# Substitutions in a minibinder against a RelE/ParE family toxin

A phenylalanine on one of the target's helices offers its ring to a binding partner, with a leucine beside it and polar side chains along the following turns. The target is a bacterial type II toxin-antitoxin system toxin of the RelE/ParE family, and the starting design was a 94-residue minibinder. All structures and binding outcomes here rest on computational prediction, not measurement.

Target sequence: MYKIKILSRAIDSITSIVDYIAKDNLFYANQVQDYIYKSIRLLEEYPFIGPELDKKYRSIVESKYKFKIVYRISGKTVFIVGIYREQKSWK

Starting design: NNESEAEEESIRRIKEMIKHLLSILAELINEGPDSSSFVTKFNYAKSSVRLIILAVKKLLDPEVKAELLAILEVIKKILEIIKEENGDFEDDED

The predicted pose of the binder on its target:
Amino acid sequence: MYKIKILSRAIDSITSIVDYIAKDNLFYANQVQDYIYKSIRLLEEYPFIGPELDKKYRSIVESKYKFKIVYRISGKTVFIVGIYREQKSWK
Amino acid sequence: NNESEAEEESIRRIKEMIKHLLSILAELINEGPDSSSFVTKFNYAKSSVRLIILAVKKLLDPEVKAELLAILEVIKKILEIIKEENGDFEDDED
Repeated sequence: MYKIKILSRAIDSITSIVDYIAKDNLFYANQVQDYIYKSIRLLEEYPFIGPELDKKYRSIVESKYKFKIVYRISGKTVFIVGIYREQKSWK
Repeated sequence: NNESEAEEESIRRIKEMIKHLLSILAELINEGPDSSSFVTKFNYAKSSVRLIILAVKKLLDPEVKAELLAILEVIKKILEIIKEENGDFEDDED
């Protein structure tokens, strides 16, 4: 359907989230990243499922861990811009 | 004892993650770069290898640790080959 491109700053944001969690539990961190990437893959079929943030960007909030995935659509390609979460301690 | 049981469980979980990673590698090779899910699978695999290496380094048994690290180094090389053979599929356009 739509192609996914993940910008380097989005990769960095996923890495930061995962590394923060991994300090306490590497197996849990792996589960979180697996779910983030599965949520990104939904945008291949349902690129317009996320509400518009503005005229350029959309977001979805994945339901399990409540990470916000921000993306934009250009042609038949979805560009993943960043992944964000609340600044709460996991402990 | 509880420490030995925790180590054994960690090894089991690591082996499960490696099995999943190997299945993702097989999909990447079979489907090729034109698959809509190629980029997400590749980036997941790359990140997963990094996490699994960290988990293996925390193991106490040096023989198990060395064996698993060797397997992960092979997987890491396969991912490098997949990237080189399929060109630059990552894009930093903003």

The binder's first helix met that phenylalanine, F27. Its second helix ran across the target from I6 and R41 to L26, while an acidic tail lay near target K5 and R9. Each variant was made from, and compared with, the best design so far, called the template. Substitutions always refer to the binder.

## A55S

A55, in the binder's second helix, rested against target L26. With A55S, predicted binding weakened sharply. No reliable complex emerged, so the new contacts were unknown, but a hydroxyl was probably a poor partner for the nonpolar leucine.

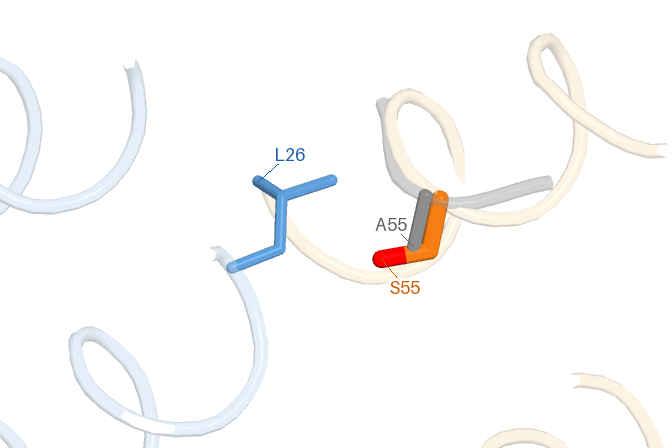
A55S is shown beside target L26, with the old side chain gray, the new one orange and target residues blue. The close-ups each come from a single predicted structure, whose polar contacts are dashed; some don't hold up in repeat predictions, and the text doesn't count them.

## S36P

S36, in a binder loop, formed a hydrogen bond with target E44. The prediction placed S36P about level with the template, which was retained. Proline gave up that bond and touched target M1, suggesting that the bond was dispensable or that the new contact compensated.

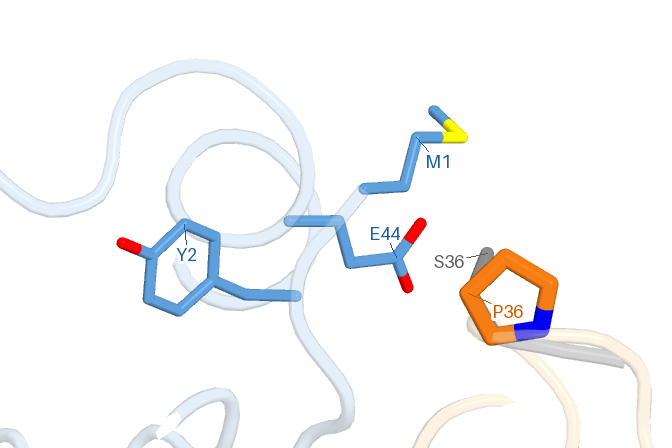
S36P is shown with target M1, Y2 and E44.

## A55R

Arginine next replaced the alanine facing target L26. Relative to the template, A55R made a far poorer predicted binder. The model found no dependable placement. Like the serine result, this suggested that polar groups were unwelcome against the leucine.

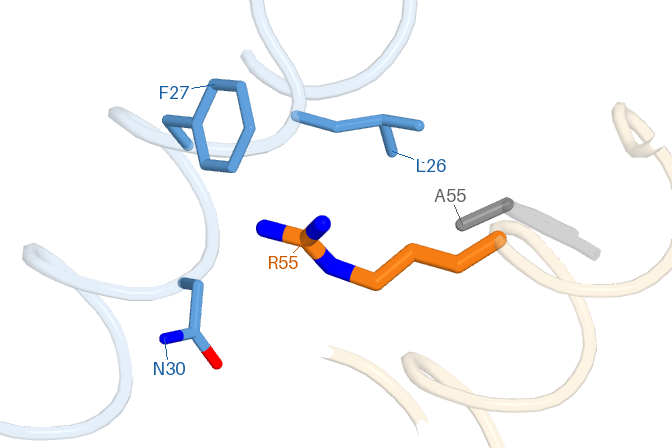
A55R is shown with target L26, F27 and N30.

## I14Q

I14, in the binder's first helix, lay against the ring of target F27. Incorporating I14Q reduced predicted affinity and left the binding arrangement uncertain. An amide probably covered the aromatic ring less favorably than a branched hydrocarbon had.

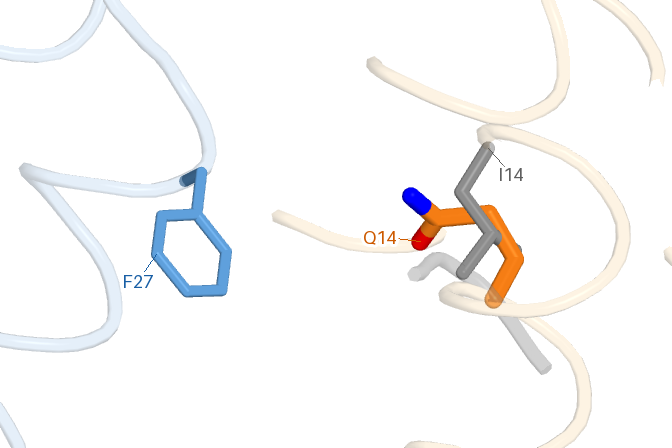
I14Q is shown beside target F27.

## S47A

S47, in the second helix, was hydrogen-bonded to target Q33. With S47A, predicted binding improved greatly, and this variant became the template.

Alanine only grazed target Q33 and Y37. Elsewhere, binder Y44 gained a hydrogen bond to D34 and binder L51 reached L26, while V39, T40 and N43 lost contact with target I6, I4 and Y37, respectively. The helix may have seated better without a hydroxyl to accommodate, and alanine also favors helical structure.

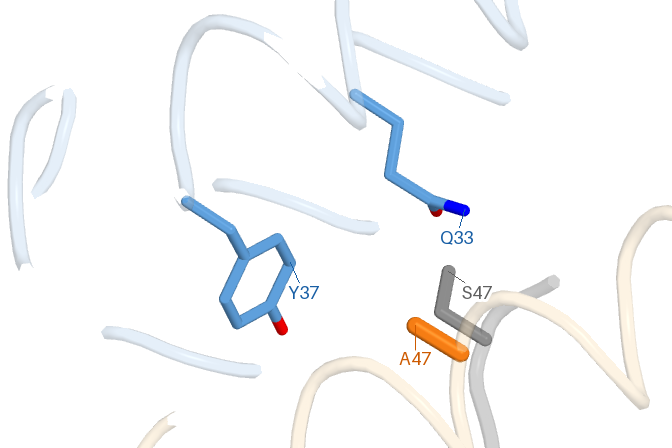
S47A is shown with target Q33 and Y37.

## S48R

The neighboring binder residue, S48, lightly brushed target Q33. Modelling placed S48R far below the template and yielded no trustworthy complex. A long, charged side chain may have had too little room where the helices approached each other.

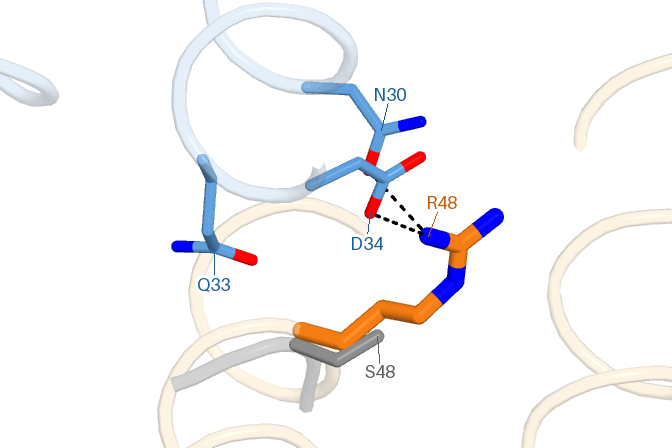
S48R is shown with target N30, Q33 and D34.

## Y44K

Binder Y44 lay against target D34 and Y37 and donated a hydrogen bond to D34. Relative to the template, Y44K made a much poorer predicted binder. Lysine still touched both residues but lost the bond, and among other shifts, binder A55 left L26. A flexible chain probably could not replace the broad ring and its well-placed hydroxyl.

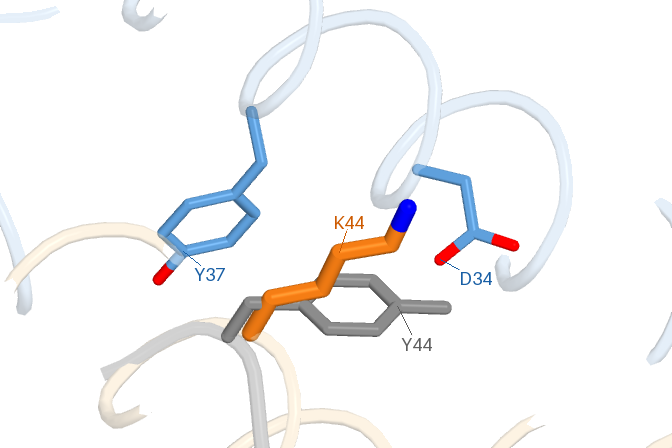
Y44K is shown with target D34 and Y37.

## L51V and D91Q

Binder L51 contacted target V18, L26 and N30, while D91, in the tail, touched target S8. Incorporating L51V and D91Q together reduced predicted affinity. Valine kept only L26, glutamine skimmed K5, and binder Y44 lost its bond to D34 as nearby contacts rearranged. The shorter reach of valine was a plausible cause, although neither substitution was tested alone.

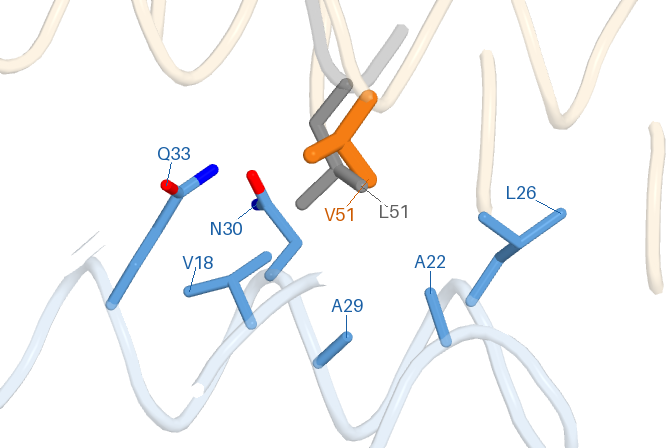
L51V is shown with target residues including V18, L26 and N30.

## A47L

Binder A47 made only glancing contact with target Q33 and Y37. With A47L, predicted binding weakened. Leucine reached T15, V18 and Q33, and binder residues 36, 39 and 40 gained contacts, but the bond from Y44 to target D34 and the contact of L51 with L26 disappeared. Both had arrived with alanine, suggesting that extra bulk disturbed the seating of the helix.

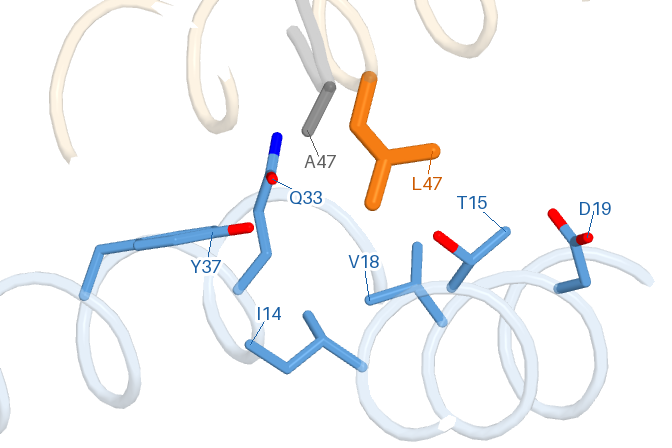
A47L is shown with target residues including T15, V18, Q33 and Y37.

## A55I

Binder A55 still rested against target L26. The prediction placed A55I above the template, and the substitution was carried forward alongside S47A.

Isoleucine touched both L26 and F27. Binder L54 and K58 also met L26, while L51 shifted from L26 to A29. Taken with serine and arginine, this suggested that the position favored hydrocarbon and had room for more than a methyl group.

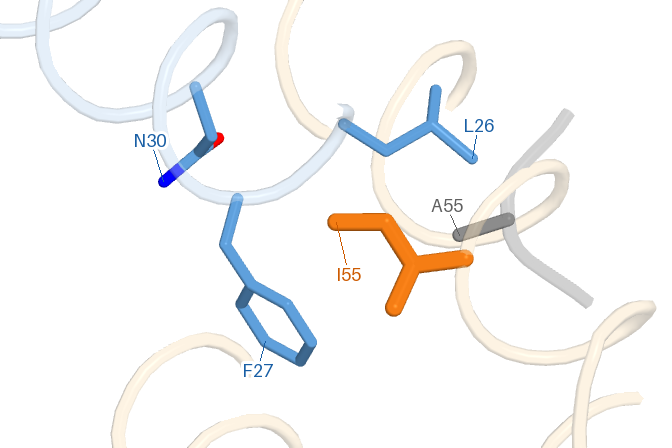
A55I is shown with target L26, F27 and N30.

## S48T and R50A

Binder S48 grazed target N30 and Q33, and R50 formed a salt bridge with target D19. Relative to the template, S48T with R50A made a far poorer predicted binder.

Threonine hydrogen-bonded to Q33, but A50 had no stable partner. The backbone of binder A47 also lost a bond to Q33, and L51 left V18. Either the missing salt bridge or crowding at position 48 could have been responsible.

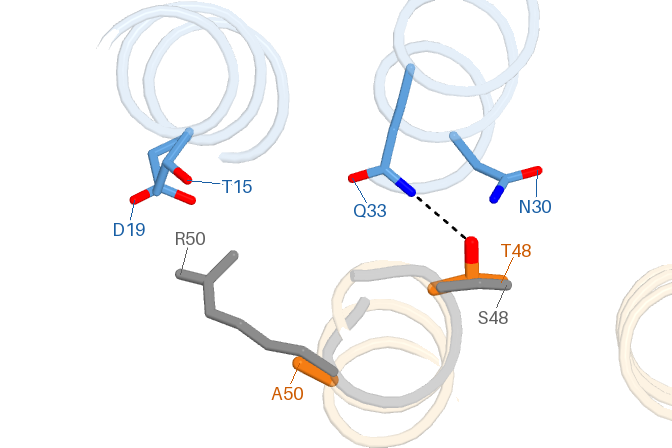
S48T and R50A are shown with target T15, D19, N30 and Q33.

## V39N and E93N

V39, early in the second helix, sat loosely beside target I4, K5 and I6. E93, in the tail, brushed target L7, R72 and F79. Incorporating V39N and E93N raised predicted affinity, and both entered the template.

N39 lay against K5 and hydrogen-bonded to the backbone of I6, while N93 kept faint contact with L7 and R72. An amide can satisfy the exposed edge of a strand as valine cannot, which offered a plausible explanation, though the paired change left the credit unassigned.

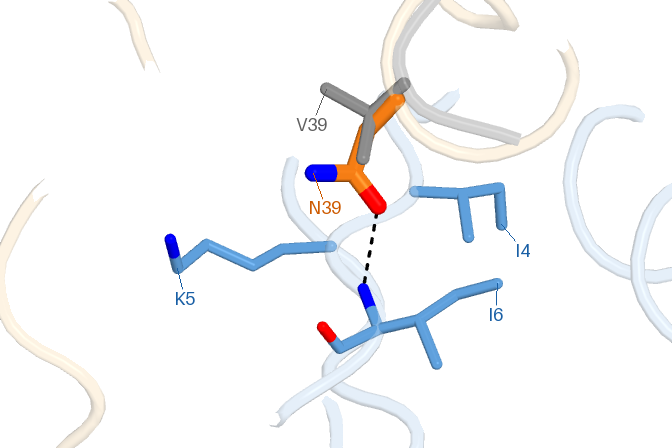
V39N is shown with target I4, K5 and I6.

## R13E and L51R

Binder R13 lay against target F27, and L51 against V18, A29 and N30. With R13E and L51R, predicted binding weakened greatly.

E13 still touched F27. R51 kept V18 but left A29 and N30, forming a salt bridge with D19 and a hydrogen bond with Q33. These polar links may not have repaid the loss of leucine's close fit, although the charge reversal at position 13 could also have contributed.

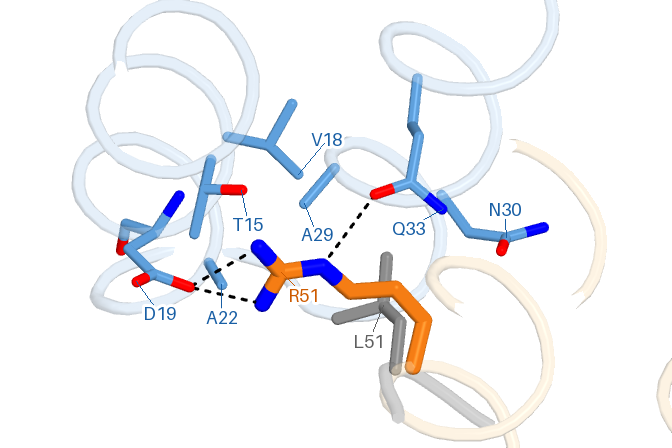
L51R is shown with target residues including V18, D19, A29, N30 and Q33.

## R13K

Lysine next replaced the binder arginine beside target F27. Modelling placed R13K about level with the template, and it was not adopted. Lysine preserved the contact, and binder D94 gained one with target V81. Either long, basic side chain apparently served beside the ring.

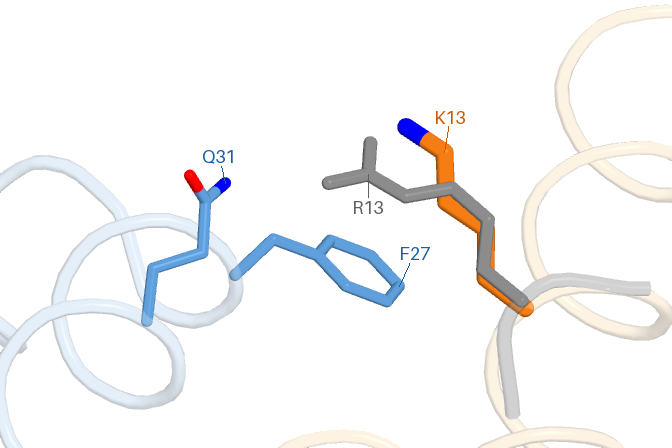
R13K is shown with target F27 and Q31.

## S36P in the updated template

Binder S36 now touched target K3, hydrogen-bonded to E44 and shared a backbone hydrogen bond with I4. Relative to this template, S36P made a roughly equivalent predicted binder and was set aside. Proline exchanged K3 and E44 for M1 but kept the backbone bond, which may have mattered more than the side chain.

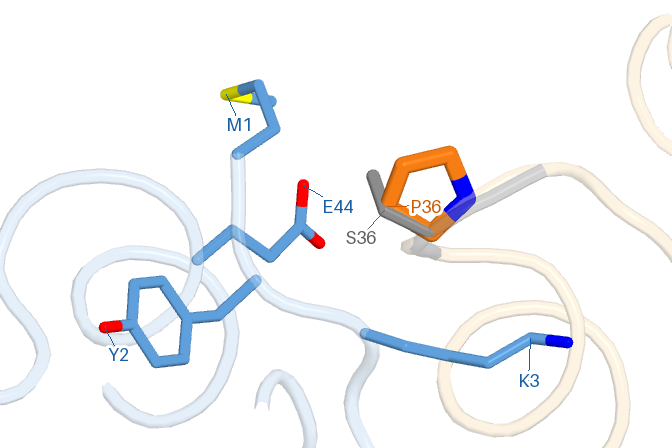
S36P is shown with target M1, Y2, K3 and E44.

## S36N and D92R

S36 retained its links to target K3, I4 and E44, while binder D92 skimmed target L7. Incorporating S36N and D92R left predicted affinity essentially unchanged, and the template stood.

N36 touched Y2 and K3 and kept the backbone bond to I4. R92 found no lasting partner, and binder D94 lost a salt bridge to target R72. Unless opposing effects cancelled, both positions seemed permissive.

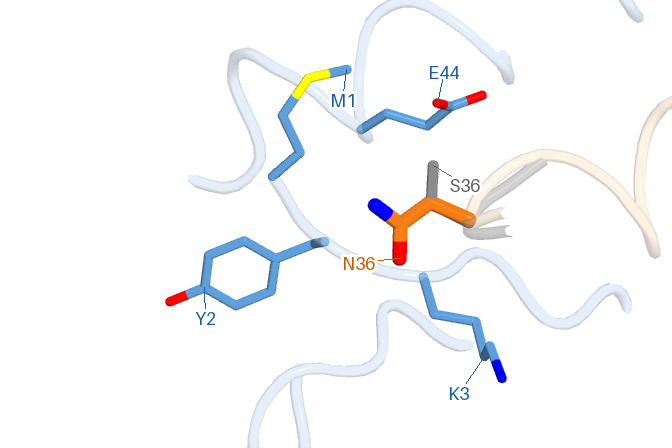
S36N is shown with target M1, Y2, K3 and E44.

## S10N

S10, in the binder's first helix, touched target F27. With S10N, predicted binding held steady, so serine stayed. Asparagine made the same contact, suggesting that either small polar residue could border the ring.

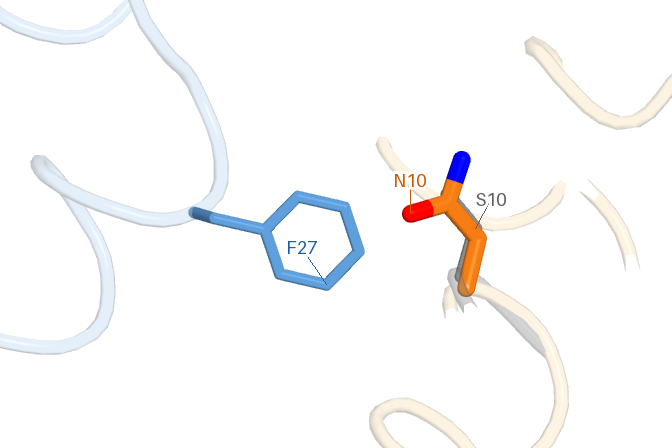
S10N is shown beside target F27.

## I14M and N39Q

Binder I14 lay against target F27, while N39 touched K5 and bonded to the backbone of I6. The prediction placed I14M with N39Q below the template. Both new residues kept the same partners, so the contacts did not explain the decline. Greater side-chain flexibility at either position may have carried a cost.

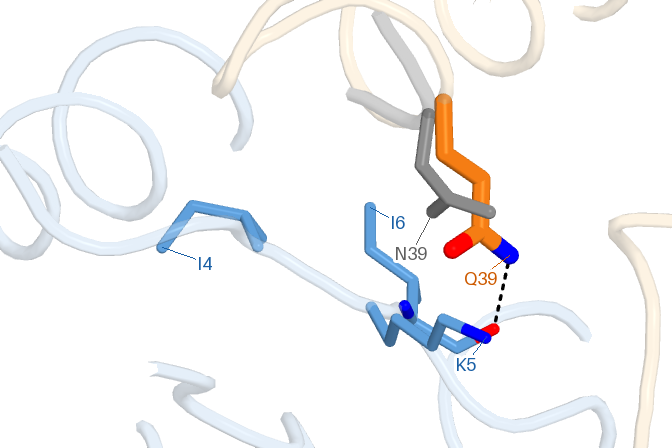
N39Q is shown with target I4, K5 and I6.

## Y44R

Binder Y44 still bonded to target D34 and rested against D34 and Y37. Relative to the template, Y44R made a poorer predicted binder. Arginine formed a salt bridge with D34 and kept Y37, while binder N43 and A47 gained contacts with Y37 and Q33, respectively. As with lysine, a complementary charge apparently could not replace the tyrosine ring.

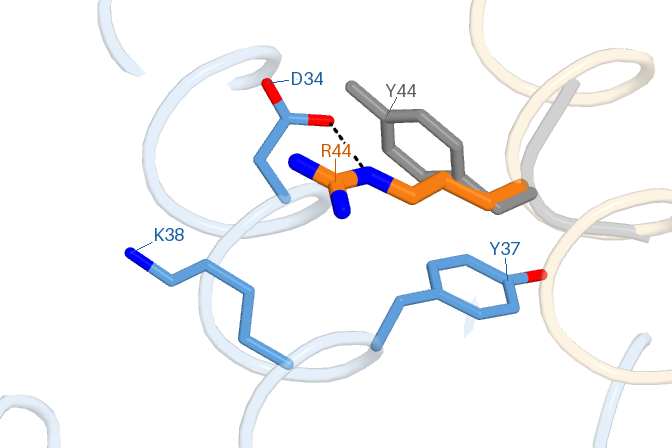
Y44R is shown with target D34, Y37 and K38.

## What the target favored

The best design carried V39N, S47A, A55I and E93N. It was predicted to bind far better than the starting design, and its interface was modelled with confidence.

Final design: NNESEAEEESIRRIKEMIKHLLSILAELINEGPDSSSFNTKFNYAKASVRLIILIVKKLLDPEVKAELLAILEVIKKILEIIKEENGDFEDDND

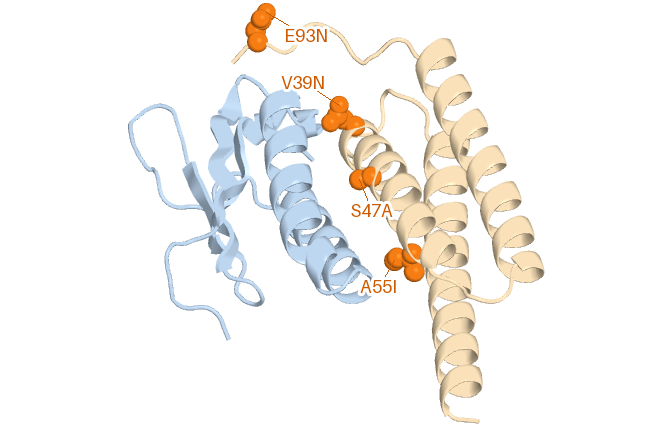
The whole final complex is shown with the target pale blue, the binder pale orange and side chains that differ from the start as orange spheres.

The predictions favored nonpolar cover for target L26 and F27, supplied by isoleucines at binder positions 14 and 55. Along the second helix, they favored a small alanine at 47 opposite Q33 and Y37, and tyrosine at 44 against D34 and Y37. Evidence from paired substitutions, and thus less certain, supported leucine at 51 against V18 and A29, arginine at 50 for D19, and asparagine at 39 for the backbone of I6. Positions 10, 13 and 36 tolerated some variation.

The predictions disfavored polar replacements at 14 and 55, serine or leucine at 47, arginine at 48 and basic residues at 44. Overall, they favored a closely seated helix with nonpolar cover at one end over added salt bridges that displaced a well-fitting side chain.